# Minibinder design against an integron gene cassette protein

Target, a bacterial integron gene cassette protein: MSIREVESSILDLRLEDDMLETPGMCRYAAERMLYVANESNLEEPRANIEILVWRKASSTEKDIHYALKASSPDGKIIFNPNPSPLFPQYVGPVEKAPGYIPQMTVTKEIL

Starting minibinder: MSEEVLSKILDLAEDIALHVDKSGELKPYEDELKSFESLGVKLTVTMEPNPDYDIPDPVMRIKEL

Backbone model:
């Protein structure tokens, strides 16, 4: 299943590139994970890959955070390896990631 | 799609995320969204129910041309 290949490839990326977990690099991390996920998303059923753009709902205006979500009939996984004070590091099932509220998603259409 | 084009897409997405929630209007972004077609991508944004989060949010879809 592609979602397992995506998960595995992102784990490998985290081991190869320290910047994924370096604070302040969340947009870079999301971009790198997107490219790796798309290269691993080749077998049916393919996962839907989305970049999540999170914004804190408070009056602090520069709190944009980036993460990635992979979805399939078998499950949905949040990849937020880049730590932030307002958006704690979390990689796992979407149901166990409370406290994140997406403000926008960005997805690539699959032909 | 190049890293430069993706970076420009995310710049626009960030702007939309910061402003559409407050105004609810996508019309000011129509010309800028259209302009990406000269960069080889078609961008659309819709306000959609989010089944994982009980709040509607903008969803941008990227189609390579």
């Amino acid at each position: 299943m592609s979602i397992r290949e995506v998960e595995s490839s992102i784990l490998d990326l985290r081991l190869e590139d320290d910047m994924l977990e370096t604070p302040g690099m969340c947009r870079y991390a999301a971009e790198r994970m997107l490219y790796v996920a798309n290269e691993s998303n080749l077998e049916e059923p393919r996962a839907n890959i989305e970049i999540l753009v999170w914004r804190k709902a408070s009056s602090t205006e520069k709190d944009i955070h980036y993460a990635l979500k992979a979805s399939s009939p078998d499950g949905k996984i949040i990849f937020n390896p880049n730590p932030s004070p307002l958006f704690p590091q979390y990689v796992g099932p979407v149901e166990k990631a409370p406290g994140y509220i997406p403000q926008m998603t960005v997805t690539k259409e699959i032909l | 799609m190049s890293e430069e084009v993706l970076s420009k897409i995310l710049d626009l997405a960030e702007d939309i995320a910061l402003h559409v929630d407050k105004s609810g209007e996508l019309k000011p972004y129509e010309d800028e969204l259209k302009s990406f077609e000269s960069l080889g991508v078609k961008l659309t944004v819709t306000m959609e129910p989010n089944p994982d989060y009980d709040i509607p949010d903008p969803v941008m879809r990227i189609k390579e041309l």

All structures and binding effects described here were computed, not measured.

## Helix 1 and strand 2

For the A17S variant, we'd expect binding to be weaker than the starting design's. Binder A17, in helix 1, lay against target M104, and serine kept that contact. The likely cost was placing a polar hydroxyl beside a nonpolar side chain. The starting design remained the running best.

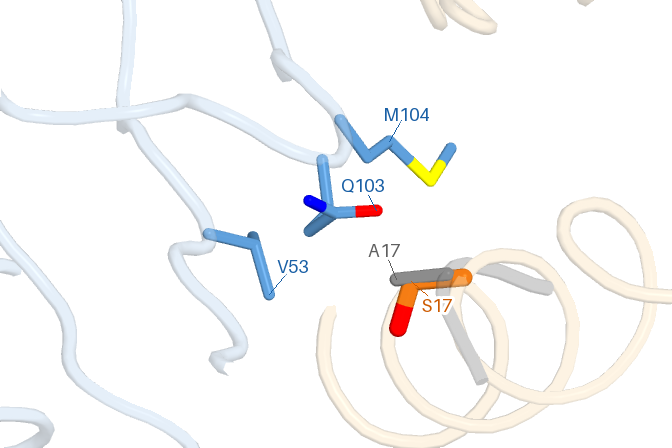
A17S with target V53, Q103 and M104; in the close-ups, the old side chain is gray, the new one orange and target residues blue. In every panel, a dashed line is a polar contact in that particular model; a bond that most other predictions lack is treated as absent in the text.

With M60I/K63I introduced in strand 2, the predicted affinity held roughly steady, and neither swap was kept. Like methionine, I60 rested on target M104 and V106 and formed backbone hydrogen bonds with target T105 and T107. Binder I63 met target E109, which the lysine had only grazed. The swaps may each have been neutral, or may have offset one another.

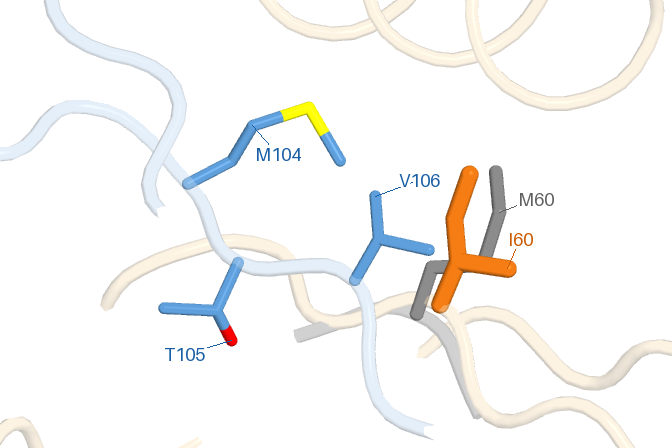
M60I with target M104, T105 and V106.

Relative to the running best, E14I/D21Q in helix 1 was predicted to bind worse. Binder E14 had formed a salt bridge with target R27, hydrogen-bonded to target Y66 and touched target I64; isoleucine only leaned on the tyrosine. Binder Q21 lost the aspartate's salt bridge to target R55. Removing acids that faced arginines plausibly hurt, though the two effects could not be separated.

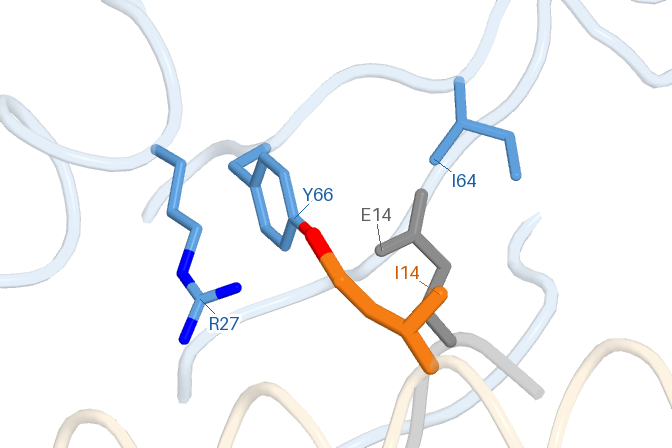
E14I with target R27, I64 and Y66.

One would expect the D57L variant to bind the target more tightly than the running best. Binder D57, in strand 2, had only skimmed target P102, Q103 and M104, whereas leucine settled against P102. A nonpolar side chain probably suited the proline ring better than a carboxylate did. D57L was carried forward.

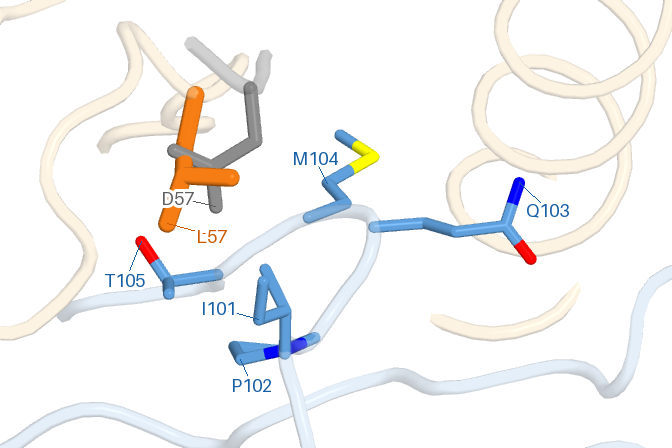
D57L with target I101, P102, Q103, M104 and T105.

## The target's R55–A57 loop and the neighboring surface

Computationally, the binder carrying L18G/M47I bound far more favorably than the running best. In helix 1, L18 had pressed on target R55, while glycine made little contact. Binder E14 now made a backbone hydrogen bond with target R55, binder D21 traded its salt bridge with that arginine for a hydrogen bond to the target A57 backbone, and binder K22 reached the same alanine. Removing the leucine may have let the helix sit closer to this loop. Binder position 47, in strand 1, had no stable target contact before or after, but its contribution could not be excluded. Both swaps joined D57L in the running best.

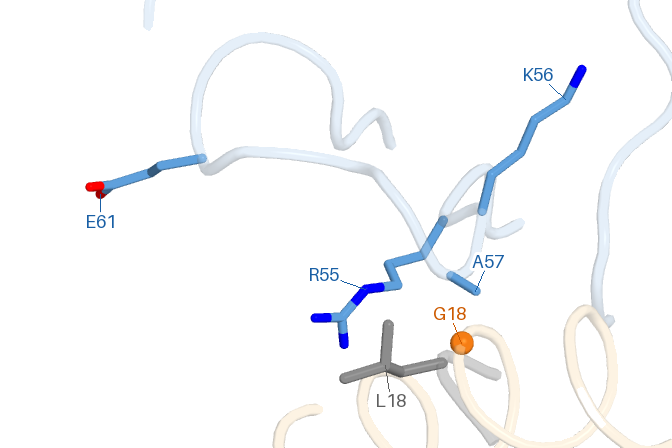
L18G with target R55, K56, A57 and E61.

For the K22P variant, we'd expect binding to be far weaker than the running best's. Proline gave up the lysine's contact with target A57, and neighboring binder D21 lost its hold on target A57 and Q103. Lacking a backbone NH, proline probably distorted this end of helix 1.

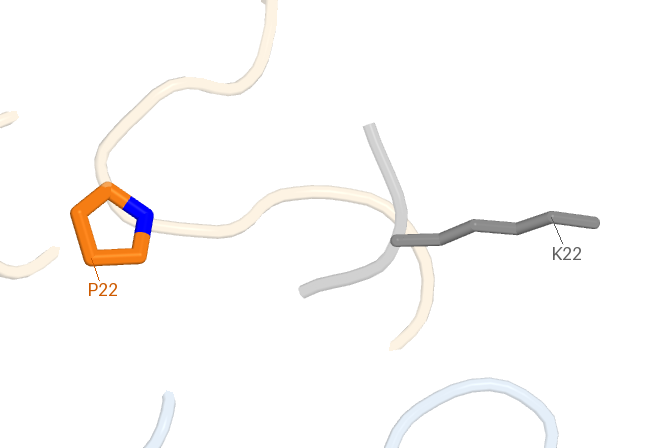
K22P, with the old binder laid onto the new pose and no target residue near enough to draw.

With M60L introduced, the modelled affinity fell. Leucine retained strand 2's backbone pairing and the contacts with target M104 and V106, but binder E14, D21 and K22 lost links to the target's R55–A57 loop. Replacing flexible methionine with leucine's different shape may have altered how the binder sat.

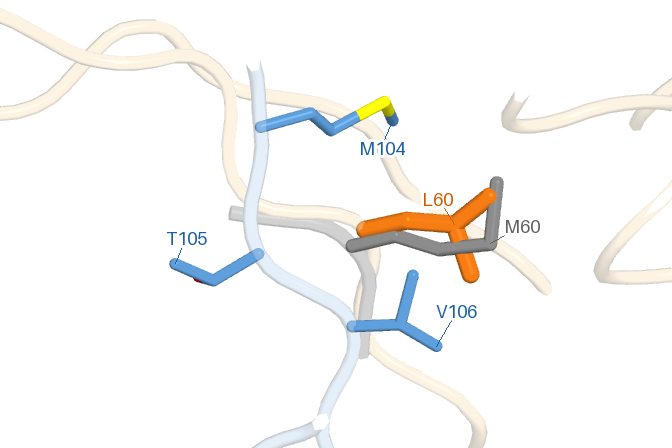
M60L with target M104, T105 and V106.

Relative to the running best, S7F/K22R in helix 1 was expected to bind worse. Binder F7 lay against target R27 and kept the backbone hydrogen bond to it, but lost the one made by serine's hydroxyl. Binder R22 left target A57 and brought its positive charge near target R55. Either the missing bond or charge repulsion could have been responsible.

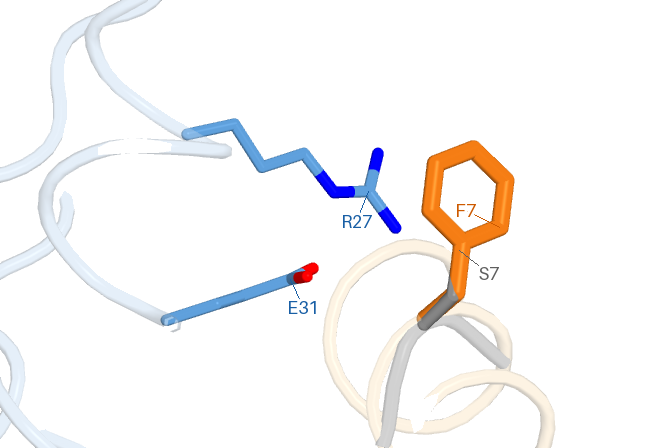
S7F with target R27 and E31.

## Around target K76, M104 and Y66

One would expect the P51G variant to bind more weakly than the running best. Binder P51, in the loop before strand 2, had only brushed target K76, and glycine made no lasting contact. The contacts explained little here; proline's rigidity may have helped hold the loop in shape.

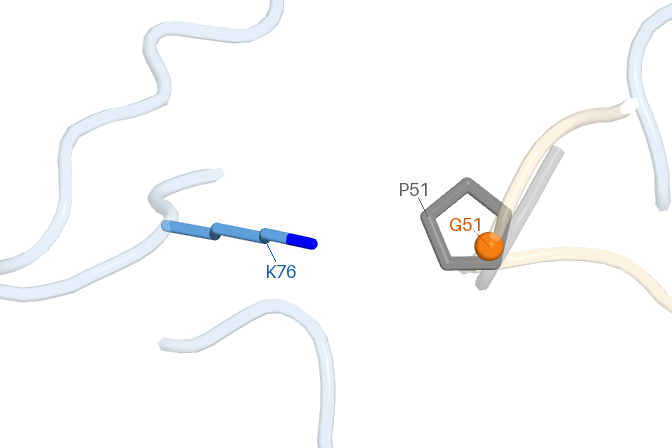
P51G with target K76.

Computationally, the binder carrying A13W/M60Q bound far less favorably than the running best. Binder A13 in helix 1 and M60 in strand 2 had both rested on target M104. The variant could not be placed reliably, so its contacts were unknown. Crowding by tryptophan and burial of a polar glutamine were both plausible causes.

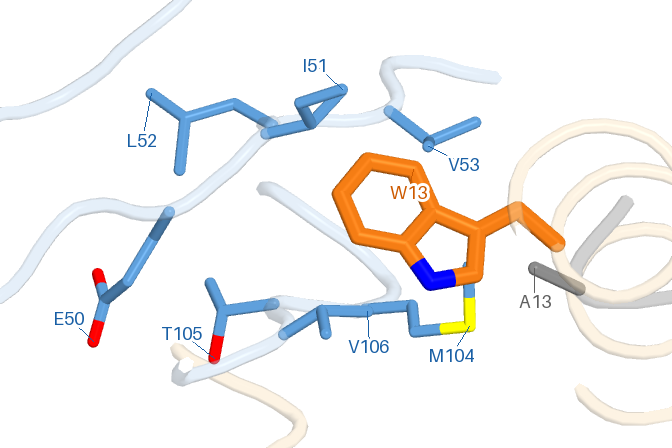
A13W with target I51, V53, M104 and V106, among others.

For the A17Y variant, we'd expect binding to be much weaker than the running best's. Tyrosine exchanged alanine's contact with target M104 for contacts with target R55 and Q103, including a hydrogen bond to the arginine. Meanwhile, binder E14 and D21 lost their backbone hydrogen bonds with the target loop. Together with A17S, this suggested that the site preferred a side chain both small and nonpolar.

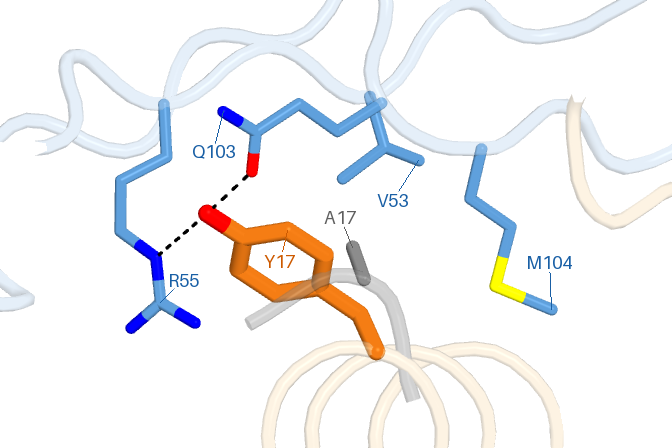
A17Y with target V53, R55, Q103 and M104.

With E14Q/P58L introduced, the predicted affinity fell sharply. In helix 1, Q14 still touched target I64 and hydrogen-bonded to target Y66, but lost the salt bridge to target R27 and the contacts with target R55. In strand 2, L58 stayed on target M104 but no longer lay against target Q103. As with E14I/D21Q, the missing charge may have mattered, though position 14 was never changed alone.

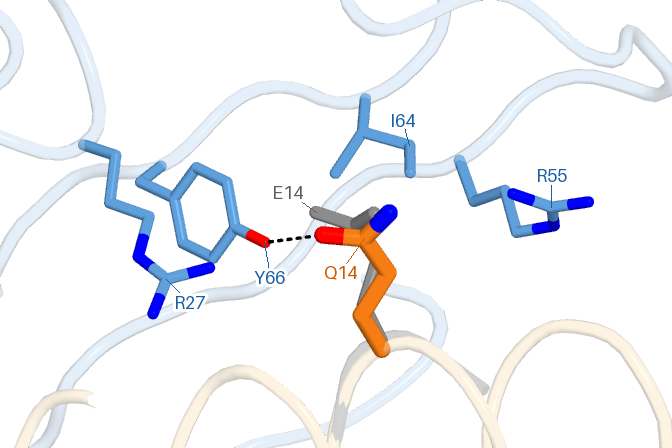
E14Q with target R27, R55, I64 and Y66.

## Along strand 2

Relative to the running best, K63L was predicted to bind far worse. Binder K63 had made only glancing contact with target E109 and L111, and leucine made none that persisted. The binder shifted, losing hydrogen bonds to the target's R55–A57 loop. The local contacts did not explain so large a drop, especially as K63I had been tolerated alongside M60I.

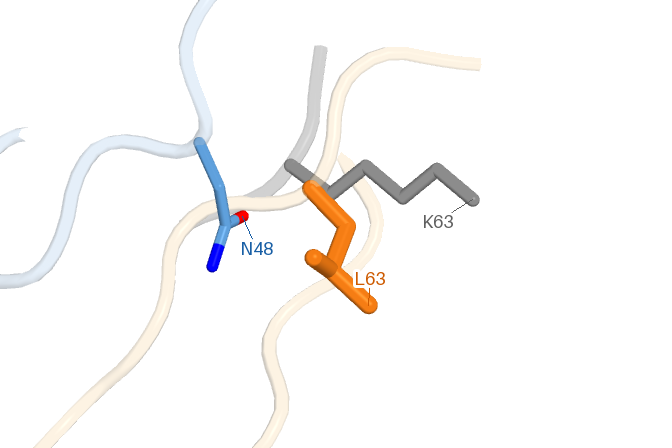
K63L with target N48, the old binder laid onto the new pose.

One would expect P58L on its own to bind more weakly than the running best. Leucine kept proline's contact with target M104 and backbone pairing with target T105, and replaced packing against target Q103 with a backbone hydrogen bond. However, binder D21 and K22 let go of target A57. The drop was smaller than for E14Q/P58L, suggesting that E14Q had carried a cost of its own.

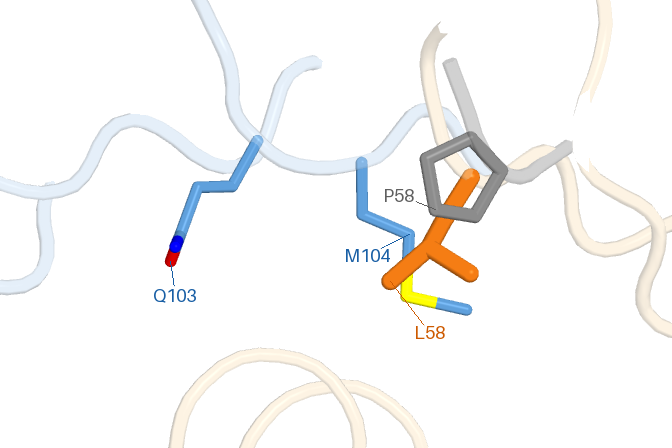
P58L with target Q103 and M104.

Computationally, the binder carrying D21E/M60N compared very unfavorably with the running best. Binder D21 had engaged target K56, A57 and Q103, while binder M60 had covered target M104 and V106. No trustworthy pose emerged to show the new contacts. As in A13W/M60Q, a polar residue at position 60 was a reasonable suspect, but the longer acid at 21 may also have fitted poorly.

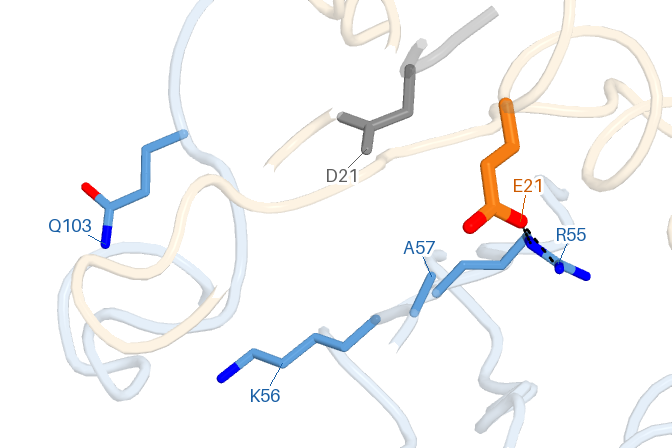
D21E with target R55, K56, A57 and Q103.

For the I55Y variant, we'd expect binding to be far weaker than the running best's. Tyrosine preserved isoleucine's contact with target I101 and added a hydrogen bond to the target P102 backbone. Elsewhere, binder D21 parted from target Q103, and binder K22 from target A57. Accommodating the larger ring may have cost more than the new bond returned.

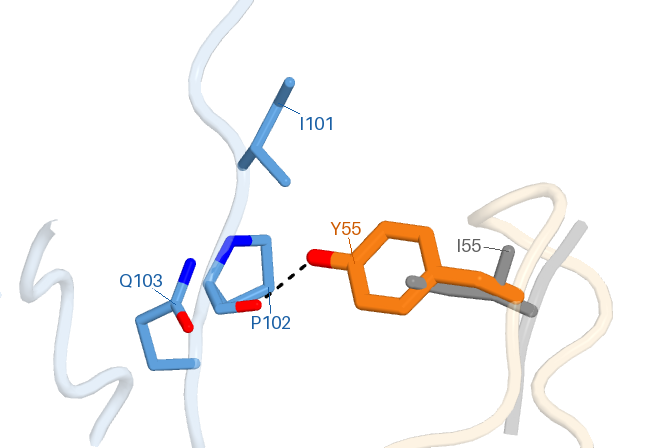
I55Y with target I101, P102 and Q103.

## The target helix from R27 to Y35

With L6M/P58D introduced, the computed affinity fell steeply. The binder adopted a different pose. In helix 1, M6 kept leucine's contacts with target L34 and Y35 but not E31. Binder D58 abandoned target Q103–T105 and paired with target V53 instead. A charge beside nonpolar target M104 may have upset the strand pairing, although neither swap was tested alone.

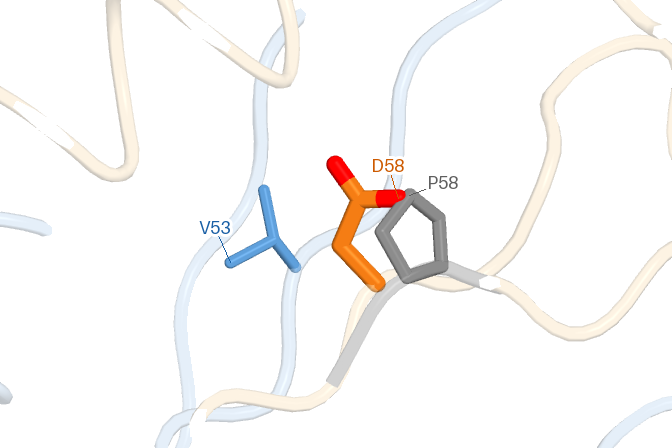
P58D with target V53, the old binder laid onto the new pose.

Relative to the running best, D11W/V59T was expected to bind much worse. In helix 1, W11 lay against target R27 where aspartate had formed a salt bridge, and binder S7 lost its backbone hydrogen bond to that arginine. Position 59 in strand 2 hardly met the target in either form. The lost salt bridge seemed the likelier cause, though V59T may have contributed.

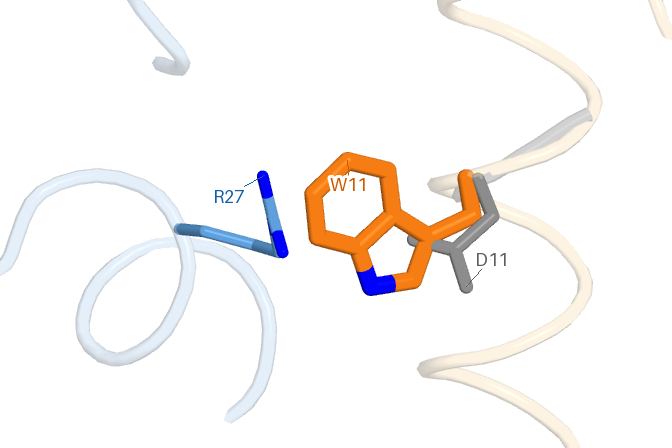
D11W with target R27.

One would expect the L6H/A13H variant to bind far more weakly than the running best. Binder H6 kept only target E31, losing target L34 and Y35. Binder H13 reached beyond target M104 to V53, Y66 and V106, while helix 1 lost links to the target's R55–A57 loop. Poorer nonpolar packing at 6, excess bulk at 13, or both may have unseated the helix.

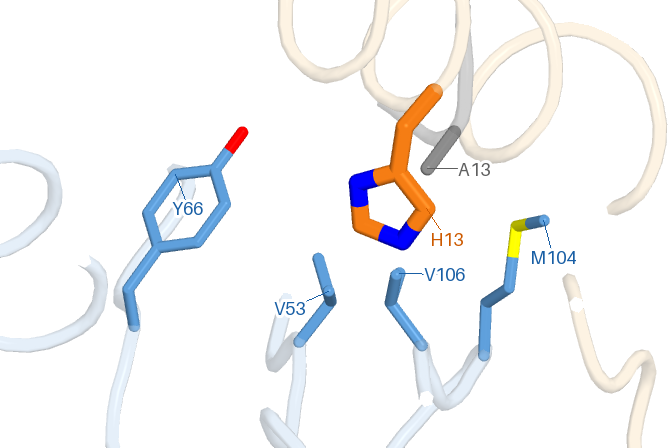
A13H with target V53, Y66, M104 and V106.

## The whole interface

The best design overall carried L18G/M47I/D57L. Its interface was modelled with confidence, and it was predicted to bind far better than the starting design.

Final sequence: MSEEVLSKILDLAEDIAGHVDKSGELKPYEDELKSFESLGVKLTVTIEPNPDYDIPLPVMRIKEL

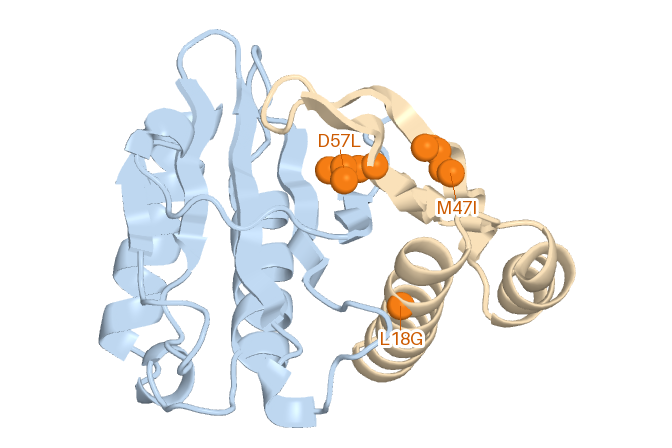
The final complex, with the target pale blue, the binder pale orange and the side chains changed by L18G/M47I/D57L as orange spheres.

The predictions favored a binder whose strand 2 paired with the backbone of target T105, T107 and E109 through binder P58, M60 and I62. Nonpolar side chains covered the adjoining surface: binder I55 on target I101, binder L57 on target P102, and binder M60 on target M104 and V106. Of the retained swaps, only D57L showed its predicted benefit in isolation.

On helix 1, they favored leucines at 6 and 10 against the target helix, with S7 and acidic D11 and E14 facing target R27. Small alanines at 13 and 17 suited target M104. Glycine at 18, introduced together with I47, accompanied binder D21 and K22 engaging target A57.

The predictions argued against bulk or polarity at binder position 17, proline at 22, glycine at 51, tyrosine at 55, and leucine at 58, 60 or 63. With less certainty, since the swaps came in pairs, they also disfavored large residues at 13, polar ones at 60, and removal of the acids facing target R27. A new local contact was generally a poor trade when the binder lost its hold on the target's R55–A57 loop.